Designing a minibinder against a polyketide cyclase

The target is a polyketide cyclase from unclassified Pseudactinotalea.

Target sequence: MAGESRVFHFVSTWVAPAPAEAVWRVLAEVEAWPDWWSGIESVRSSAPSTDAEPQAAQVVVRSPLGYRLRFTLELTRSEPPRRSTFGVRGQLRGSGFWAADPADSAAASDATDGAPVTRMRIGWCVVSDRRLVRLLAPLARWAHGRIMAAGSAGLARRLREQPPAGLSR

Starting binder sequence: SELEEAEAVEELVDRLERLIDEYAERDDDDDSERAYRRAYLDFLAELRSAGLLDEFTRLFFPDDDFDPEVAERALR

Structure prediction before any mutation:
């Protein structure tokens, strides 16, 4: 099917019941994503062989529309615990970011006094050359929303099951 | 035959494409997403009833990258 390229632009907001460092630690364990993030089927990471090579993760996602998407995330900038950016190549091509709100934001003073909360944004802009993905473009926002809702809920569950390390809190 | 099955799959894909285009031309309210989901679910059901799911997967997802049951559960 001939058609124009479609660029998908998505931004999601997650709120996690943990400080940014704890959120970062869970997210940085990319090969564990399938354990808590419904819809992520597998992640295989490779350490860079030199300091010049980007850290990369090969991801397989099962879309709620039924198809798999296979792509590689390449870490382009990392500012733990609050920001990272990445390139995307493979069946999706583009770039994205993850960013936690500043520690002094209004979200840091939520109704649970003394219990830290991290508000974060995850955004990306990508294209796909696959015919059915382009045909179903009107459903892409719905499908992305389902995957991101699963990630937000799964992260919160993961953080509650694995409280911060150490009793010296 | 494989050619006949491929032609039948393409006819169903063309019908889905026309339905999506018709919905895009009508009201652009929140009901359009629901109509798109219904059309896609009906498309999958028709492929299944005609025994064309394997051919559809071969033509559009050659690495066995499609599972209709995932879509059917999610769209329900």
């Amino acid at each position: 099917m001939a058609g124009e390229s479609r660029v998908f632009h998505f931004v999601s907001t997650w709120v996690a019941p943990a400080p940014a460092e704890a959120v970062w630690r869970v997210l940085a364990e990319v090969e564990a994503w399938p354990d808590w993030w419904s819809g992520i089927e597998s992640v295989r990471s490779s350490a860079p062989s030199t300091d010049a090579e980007p850290q990369a993760a090969q991801v397989v996602v099962r879309s709620p529309l039924g198809y798999r998407l296979r792509f590689t995330l390449e870490l382009t900038r990392s500012e733990p615990p609050r920001r990272s950016t990445f390139g995307v190549r493979g069946q999706l091509r583009g770039s994205g970011f993850w960013a936690a709100d500043p520690a002094d934001s209004a979200a840091a003073s939520d109704a649970t006094d003394g219990a830290p909360v991290t508000r974060m944004r995850i955004g990306w802009c990508v294209v796909s050359d696959r015919r059915l993905v382009r045909l179903l473009a009107p459903l892409a926002r719905w499908a992305h929303g389902r995957i991101m809702a699963a990630g937000s809920a799964g992260l919160a569950r993961r953080l509650r099951e694995q409280p911060p390390a150490g009793l010296s809190r | 035959s494989e050619l006949e099955e491929a032609e039948a799959v393409e006819e169903l894909v063309d019908r889905l494409e026309r339905l999506i285009d018709e919905y895009a031309e009508r009201d652009d309210d929140d009901d359009s997403e629901r109509a798109y989901r219904r059309a896609y679910l009906d498309f999958l059901a028709e492929l299944r009833s005609a025994g064309l799911l394997d051919e559809f997967t071969r033509l559009f997802f050659p690495d066995d990258d499609f599972d209709p049951e995932v879509a059917e559960r999610a769209l329900r």

All structures and changes in binding described here are computational predictions, not measurements.

1. If the binder carries D65->P, does its binding get stronger? No, it is predicted to weaken. The binder's loop residue D65 forms salt bridges with target R68 and R70, lies against R68 and hydrogen-bonds to it backbone to backbone. Proline has neither a charge nor a backbone NH, and it only grazes target G66 and R68. Losing this polar attachment altogether is the likely cost, and the starting design remains the running best.

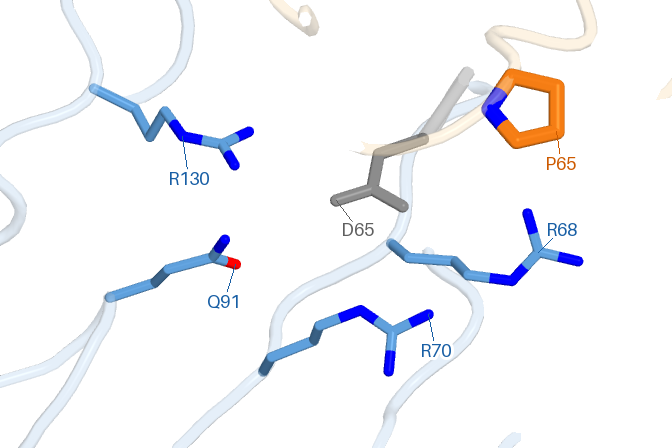
D65->P near target R68, R70, Q91 and R130, with the old side chain in gray, the new one in orange and target residues in blue. Throughout, dashed lines are the polar contacts of just the one model drawn; some don't hold up in repeat predictions, and the text doesn't count them.

2. What is the verdict on F56->W? Neutral, by prediction. F56, in the binder's third helix, rests against target L132, and tryptophan does the same, while binder F61 loses its contact with target R130. The site appears to accept a larger aromatic ring without rewarding it, so F56 stays.

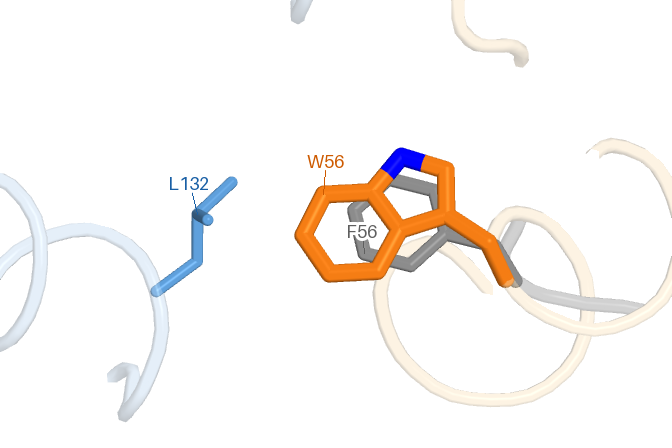
F56->W beside target L132.

3. Is I20->L a good idea or a bad one for binding? A good one: predicted affinity rises. I20, in the binder's first helix, sits against target L135 and P138, whereas leucine in this candidate lightly brushes L135, L136 and P138. Its different branching may suit this nonpolar helical surface, but such light contacts do not explain the gain. The substitution is carried forward in the new running best.

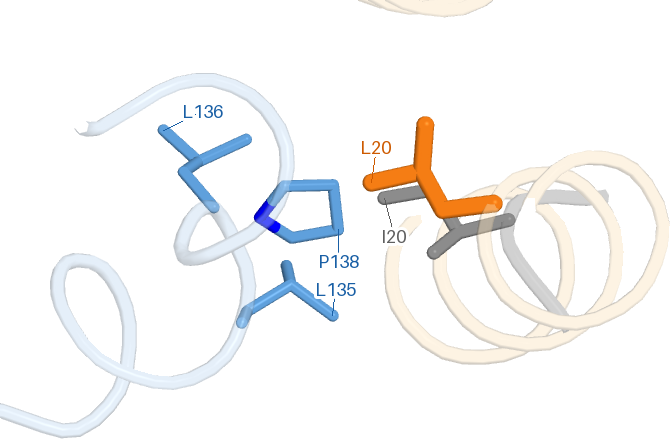
I20->L with target L135, L136 and P138.

4. Does V13->I tend to improve binding or spoil it? In the model it seems to do neither. V13, also in the binder's first helix, hardly reaches target R131 and L135, and the extra carbon of isoleucine brings it properly against L135. That leucine already has binder neighbors, which may be why another adds little. V13 is retained.

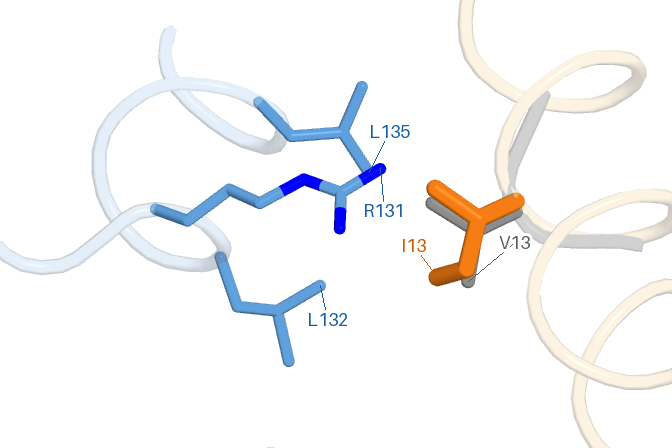
V13->I with target R131, L132 and L135.

5. Is A35->V an upgrade over the running best? No, it is predicted to be a sideways move. Neither alanine nor valine makes lasting contact with the target from this spot in the binder's second helix, so the added bulk presumably has nothing to act on. The candidate is set aside.

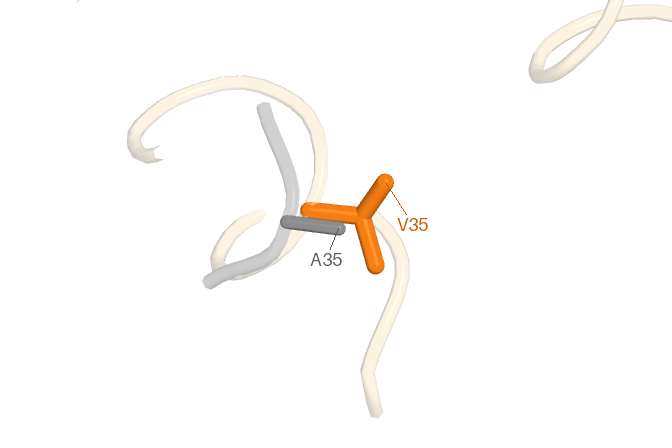
A35->V, with no target residue near enough to be drawn.

6. How does A71->P compare with the running best in affinity? It is predicted to fall short. A71, in the binder's fourth helix, nestles against target L65, and proline keeps that contact and adds target G66. Nearby, binder D64 and D65 lose their backbone hydrogen bonds to target R68. D64 also takes over the salt bridge to target R70 from D65 and adds one to target R130. Proline's rigid ring may strain the helix and shift the loop before it. A71 stays.

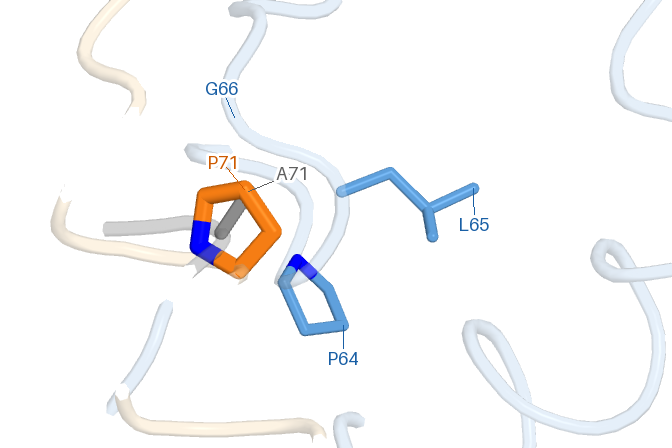
A71->P beside target P64, L65 and G66.

7. If the binder carries D67->H, does it bind more strongly? No, its computed binding weakens. Either residue at this binder loop position makes a backbone hydrogen bond with target G66. However, binder D64 and D65 lose their backbone bonds to target R68, and D65 stops lying against it. New links from binder E33 to target W142 and from binder D64 to target R70 do not appear to compensate. Aspartate may suit these arginine-rich surroundings better, and it is kept.

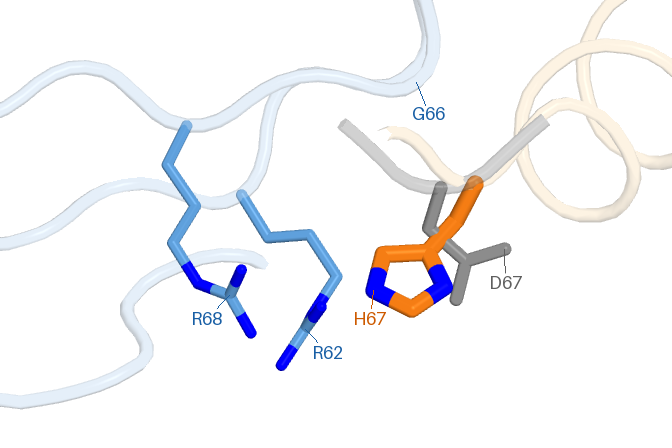
D67->H with target R62, G66 and R68.

8. What is the verdict on L75->Y? Strongly detrimental, the model predicts. L75, in the binder's fourth helix, leans on target W142, while tyrosine finds no stable partner. Binder E33 also leaves W142 and pairs with target R141. The longer, rigid ring probably cannot fit where leucine does, leaving the target's tryptophan less covered. L75 remains.

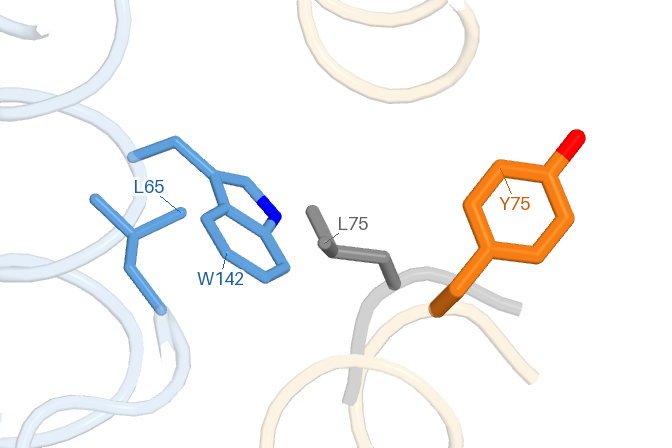
L75->Y with target L65 and W142.

9. Is F56->N a good idea or a bad one? A bad one: predicted binding drops sharply. Binder F56 covers target L132, but with asparagine the model cannot place the binder reliably, so no new contacts can be read. Since tryptophan is tolerated and a small polar residue is not, the position seems to need hydrophobic bulk, for the interface, the binder's own fold or both. F56 is kept.

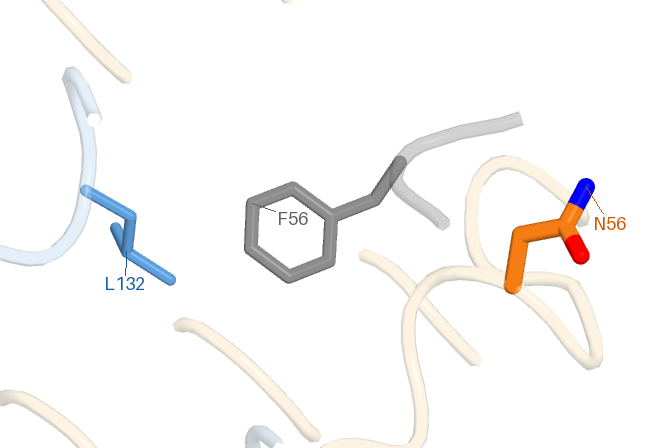
F56->N near target L132, with the candidate laid onto the earlier design's pose.

10. Does A71->V improve binding or spoil it? It is expected to spoil it badly. Valine touches target L65 just as the binder's alanine does, so the contacts do not explain the loss. With proline also unfavorable, a reasonable inference is that this position needs a small residue that sits comfortably in a helix. Alanine stays.

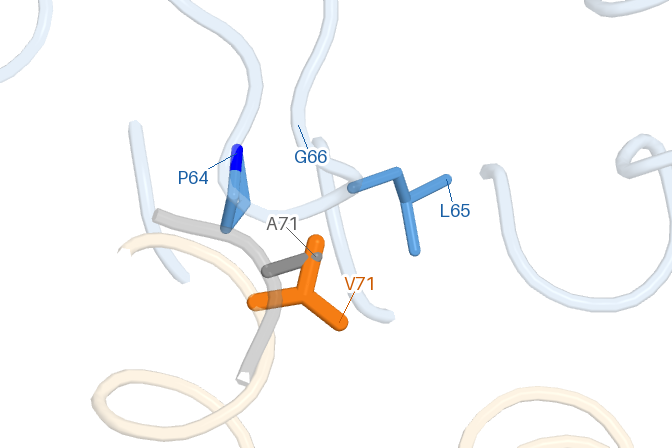
A71->V beside target P64, L65 and G66.

11. Is Y40->V an upgrade over the running best? No, it is a large predicted downgrade. From the binder's second helix, Y40 hydrogen-bonds to the backbone of target L65 and fits among L65, L136 and L139, linking a target loop and helix. Valine holds none of these, probably because it is too short. Binder E33 and R37 also come away from target W142, and binder F56 from target L132, although binder E17 gains a salt bridge to target R131. The candidate is dropped.

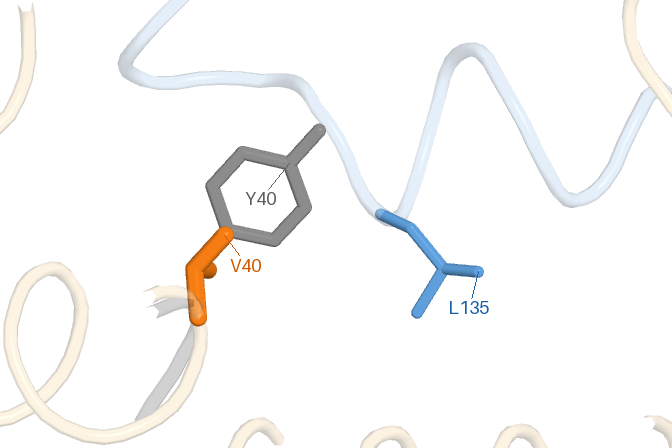
Y40->V near target L135, with the old binder laid onto the new pose.

12. How does Y40->F compare with the running best? Its modelled affinity falls far short. Phenylalanine lacks only the hydroxyl of the binder's tyrosine, yet it loses both the hydrogen bond to target L65 and the packing against L65 and L139, keeping just L136. Among other shifts, binder F56 again leaves target L132. The hydroxyl seems to anchor the ring and help seat the binder, so a ring alone is not enough. Y40 stays.

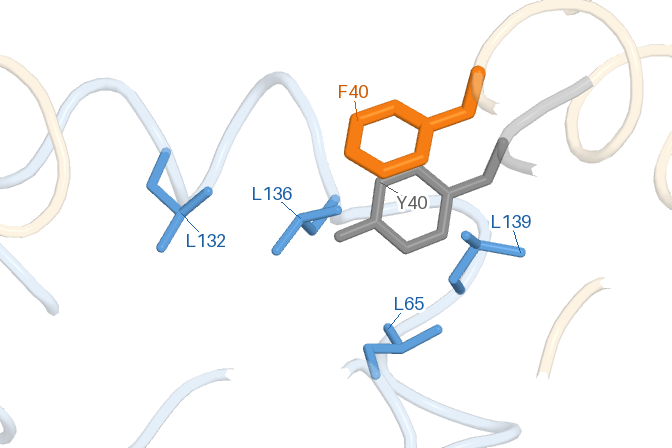
Y40->F among target L65, L132, L136 and L139.

13. If the binder carries D65->T, does binding strengthen? No, it is predicted to stay about the same. Threonine gives up the binder aspartate's salt bridges to target R68 and R70 and its backbone bonds to target R62 and R68, but makes a hydrogen bond of its own to R68. Binder D64 now lies against R68 and pairs with R70. A small polar residue with an acidic neighbor may therefore be sufficient. With no gain, D65 is retained.

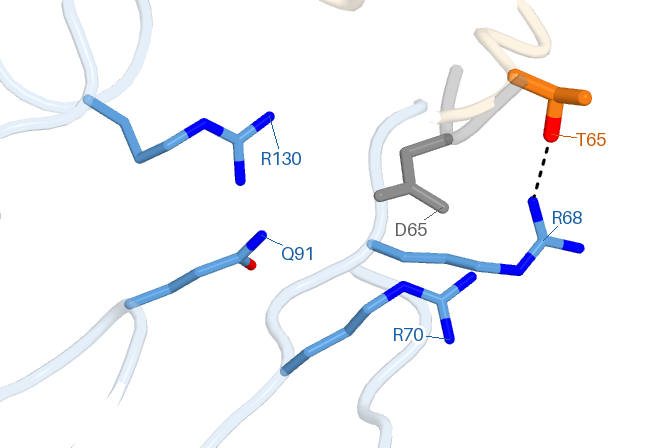
D65->T with target R68, R70, Q91 and R130.

14. What is the verdict on D65->P, now that the binder carries L20? It is again predicted to be detrimental. Proline only skims target G66 and R68, making none of the aspartate's polar contacts. Binder D64 picks up target R68 and R70 much as it does beside threonine, which suggests that the neighbor alone cannot make up the loss. The running best is unchanged.

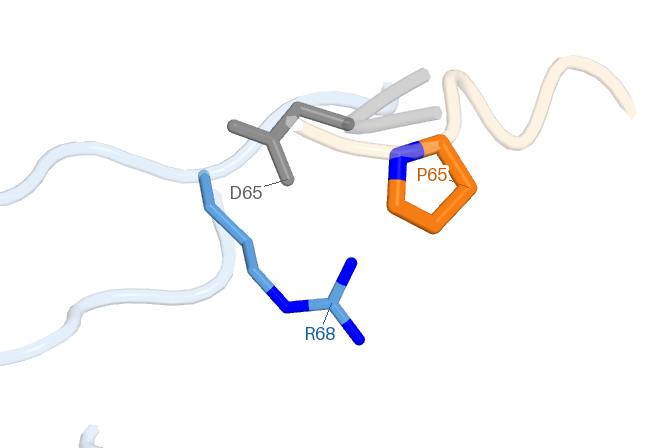
D65->P near target R68, with the old binder laid onto the new pose.

15. Is D65->F a good idea or a bad one? A bad one: computed binding drops. Phenylalanine still lies along target R68 but loses the aspartate's hydrogen bonds and salt bridges, while binder D64 again pairs with target R70. Taken together, the substitutions here suggest that R68 needs a polar partner and that packing is no replacement. D65 stays.

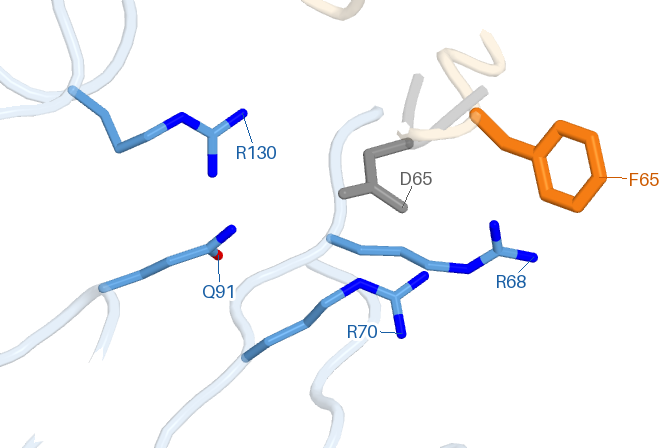
D65->F with target R68, R70, Q91 and R130.

16. Does L16->I improve binding or spoil it? It spoils it, according to the model. L16, in the binder's first helix, presses against target L135, and isoleucine does not sustain that contact. Branching closer to the backbone probably puts its bulk in the wrong place, and a new salt bridge from binder E17 to target R131 does not appear to offset this. L16 is kept.

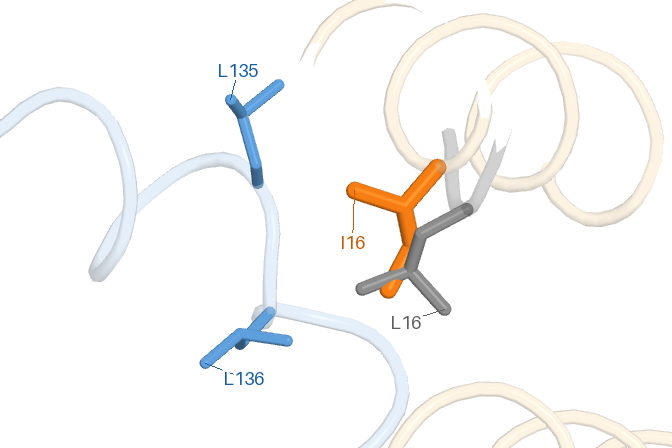
L16->I with target L135 and L136.

17. Is Y36->A an upgrade over the running best? Yes, it is a predicted upgrade. Y36, in the binder's second helix, lies against target P138 and L139, and alanine keeps only L139. Reduced contact does not itself explain a gain, though removing the large ring may let the helices settle together more easily. This candidate becomes the running best, with both L20 and A36.

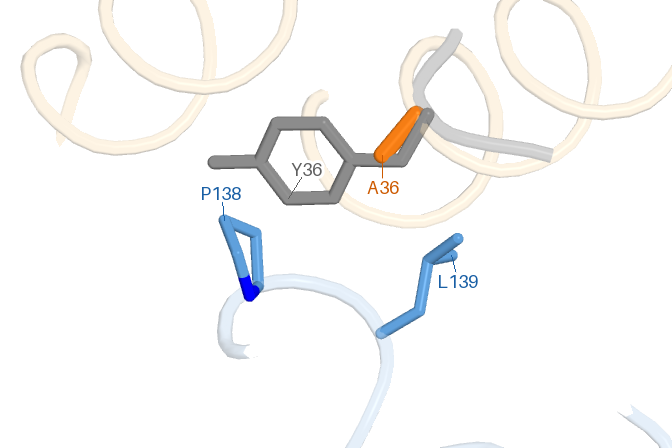
Y36->A beside target P138 and L139.

18. How does D64->G compare with the running best? The two match closely in predicted affinity. In the running best, the binder's loop residue D64 forms salt bridges with target R70 and R130. Glycine trades them for a backbone hydrogen bond to target R68, while binder D65 loses its backbone bond to target R62. Salt bridges open to water often contribute little, which may be the case here. D64 remains.

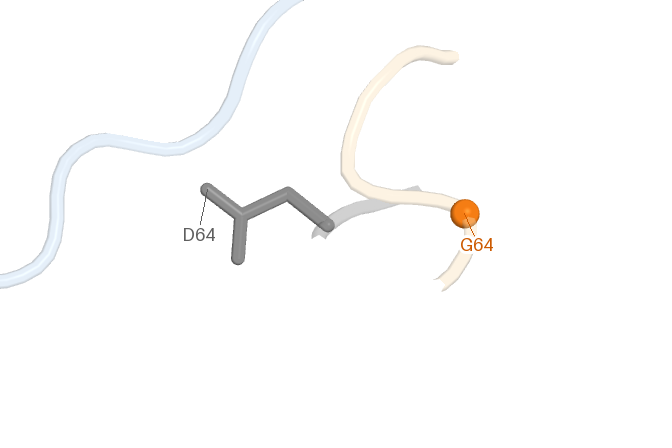
D64->G, with the old binder laid onto the new pose and no target residue near enough to be drawn.

The best design overall carries I20->L/Y36->A and is predicted to bind better than the starting design, with a confidently modelled interface.

Final binder sequence: SELEEAEAVEELVDRLERLLDEYAERDDDDDSERAARRAYLDFLAELRSAGLLDEFTRLFFPDDDFDPEVAERALR

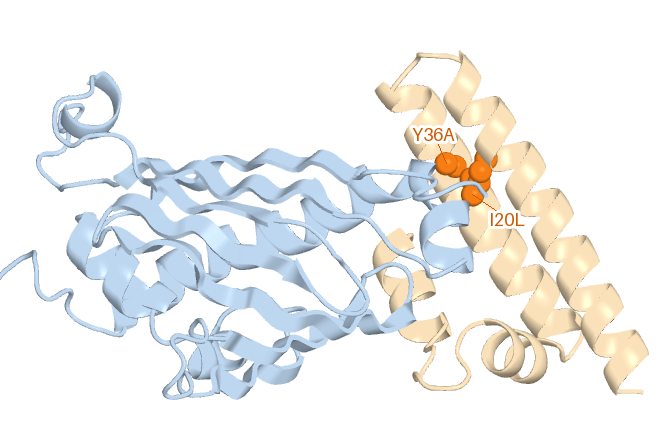
The final complex, with the target in pale blue, the binder in pale orange and the side chains that differ from the start as orange spheres.

The predictions favor a binder that covers the target's nonpolar helical surface, from L132 to W142, while holding the loop around target L65. Binder Y40 joins these regions and appears to need its hydroxyl as well as its ring. Binder position 56 favors a large aromatic residue against target L132, and positions 16 and 75 favor leucine against target L135 and W142, respectively. The gains come from leucine at binder position 20 and alanine at 36, which in the final design meet target L135, L136, P138 and L139 between them. Fit seems to matter more there than size.

Along the target's arginine-rich strands and the loop between them, the predictions favor aspartate or threonine at binder position 65, aspartate over histidine at 67, and alanine at 71. The charge at binder position 64 appears dispensable while D65 is present, and extra bulk at 13, 35 or 56 brings no predicted benefit. They disfavor proline at 65 or 71, phenylalanine at 65 and isoleucine at 16. The binder substitutions most to avoid, given their large predicted losses, are valine or phenylalanine at 40, asparagine at 56, valine at 71 and tyrosine at 75.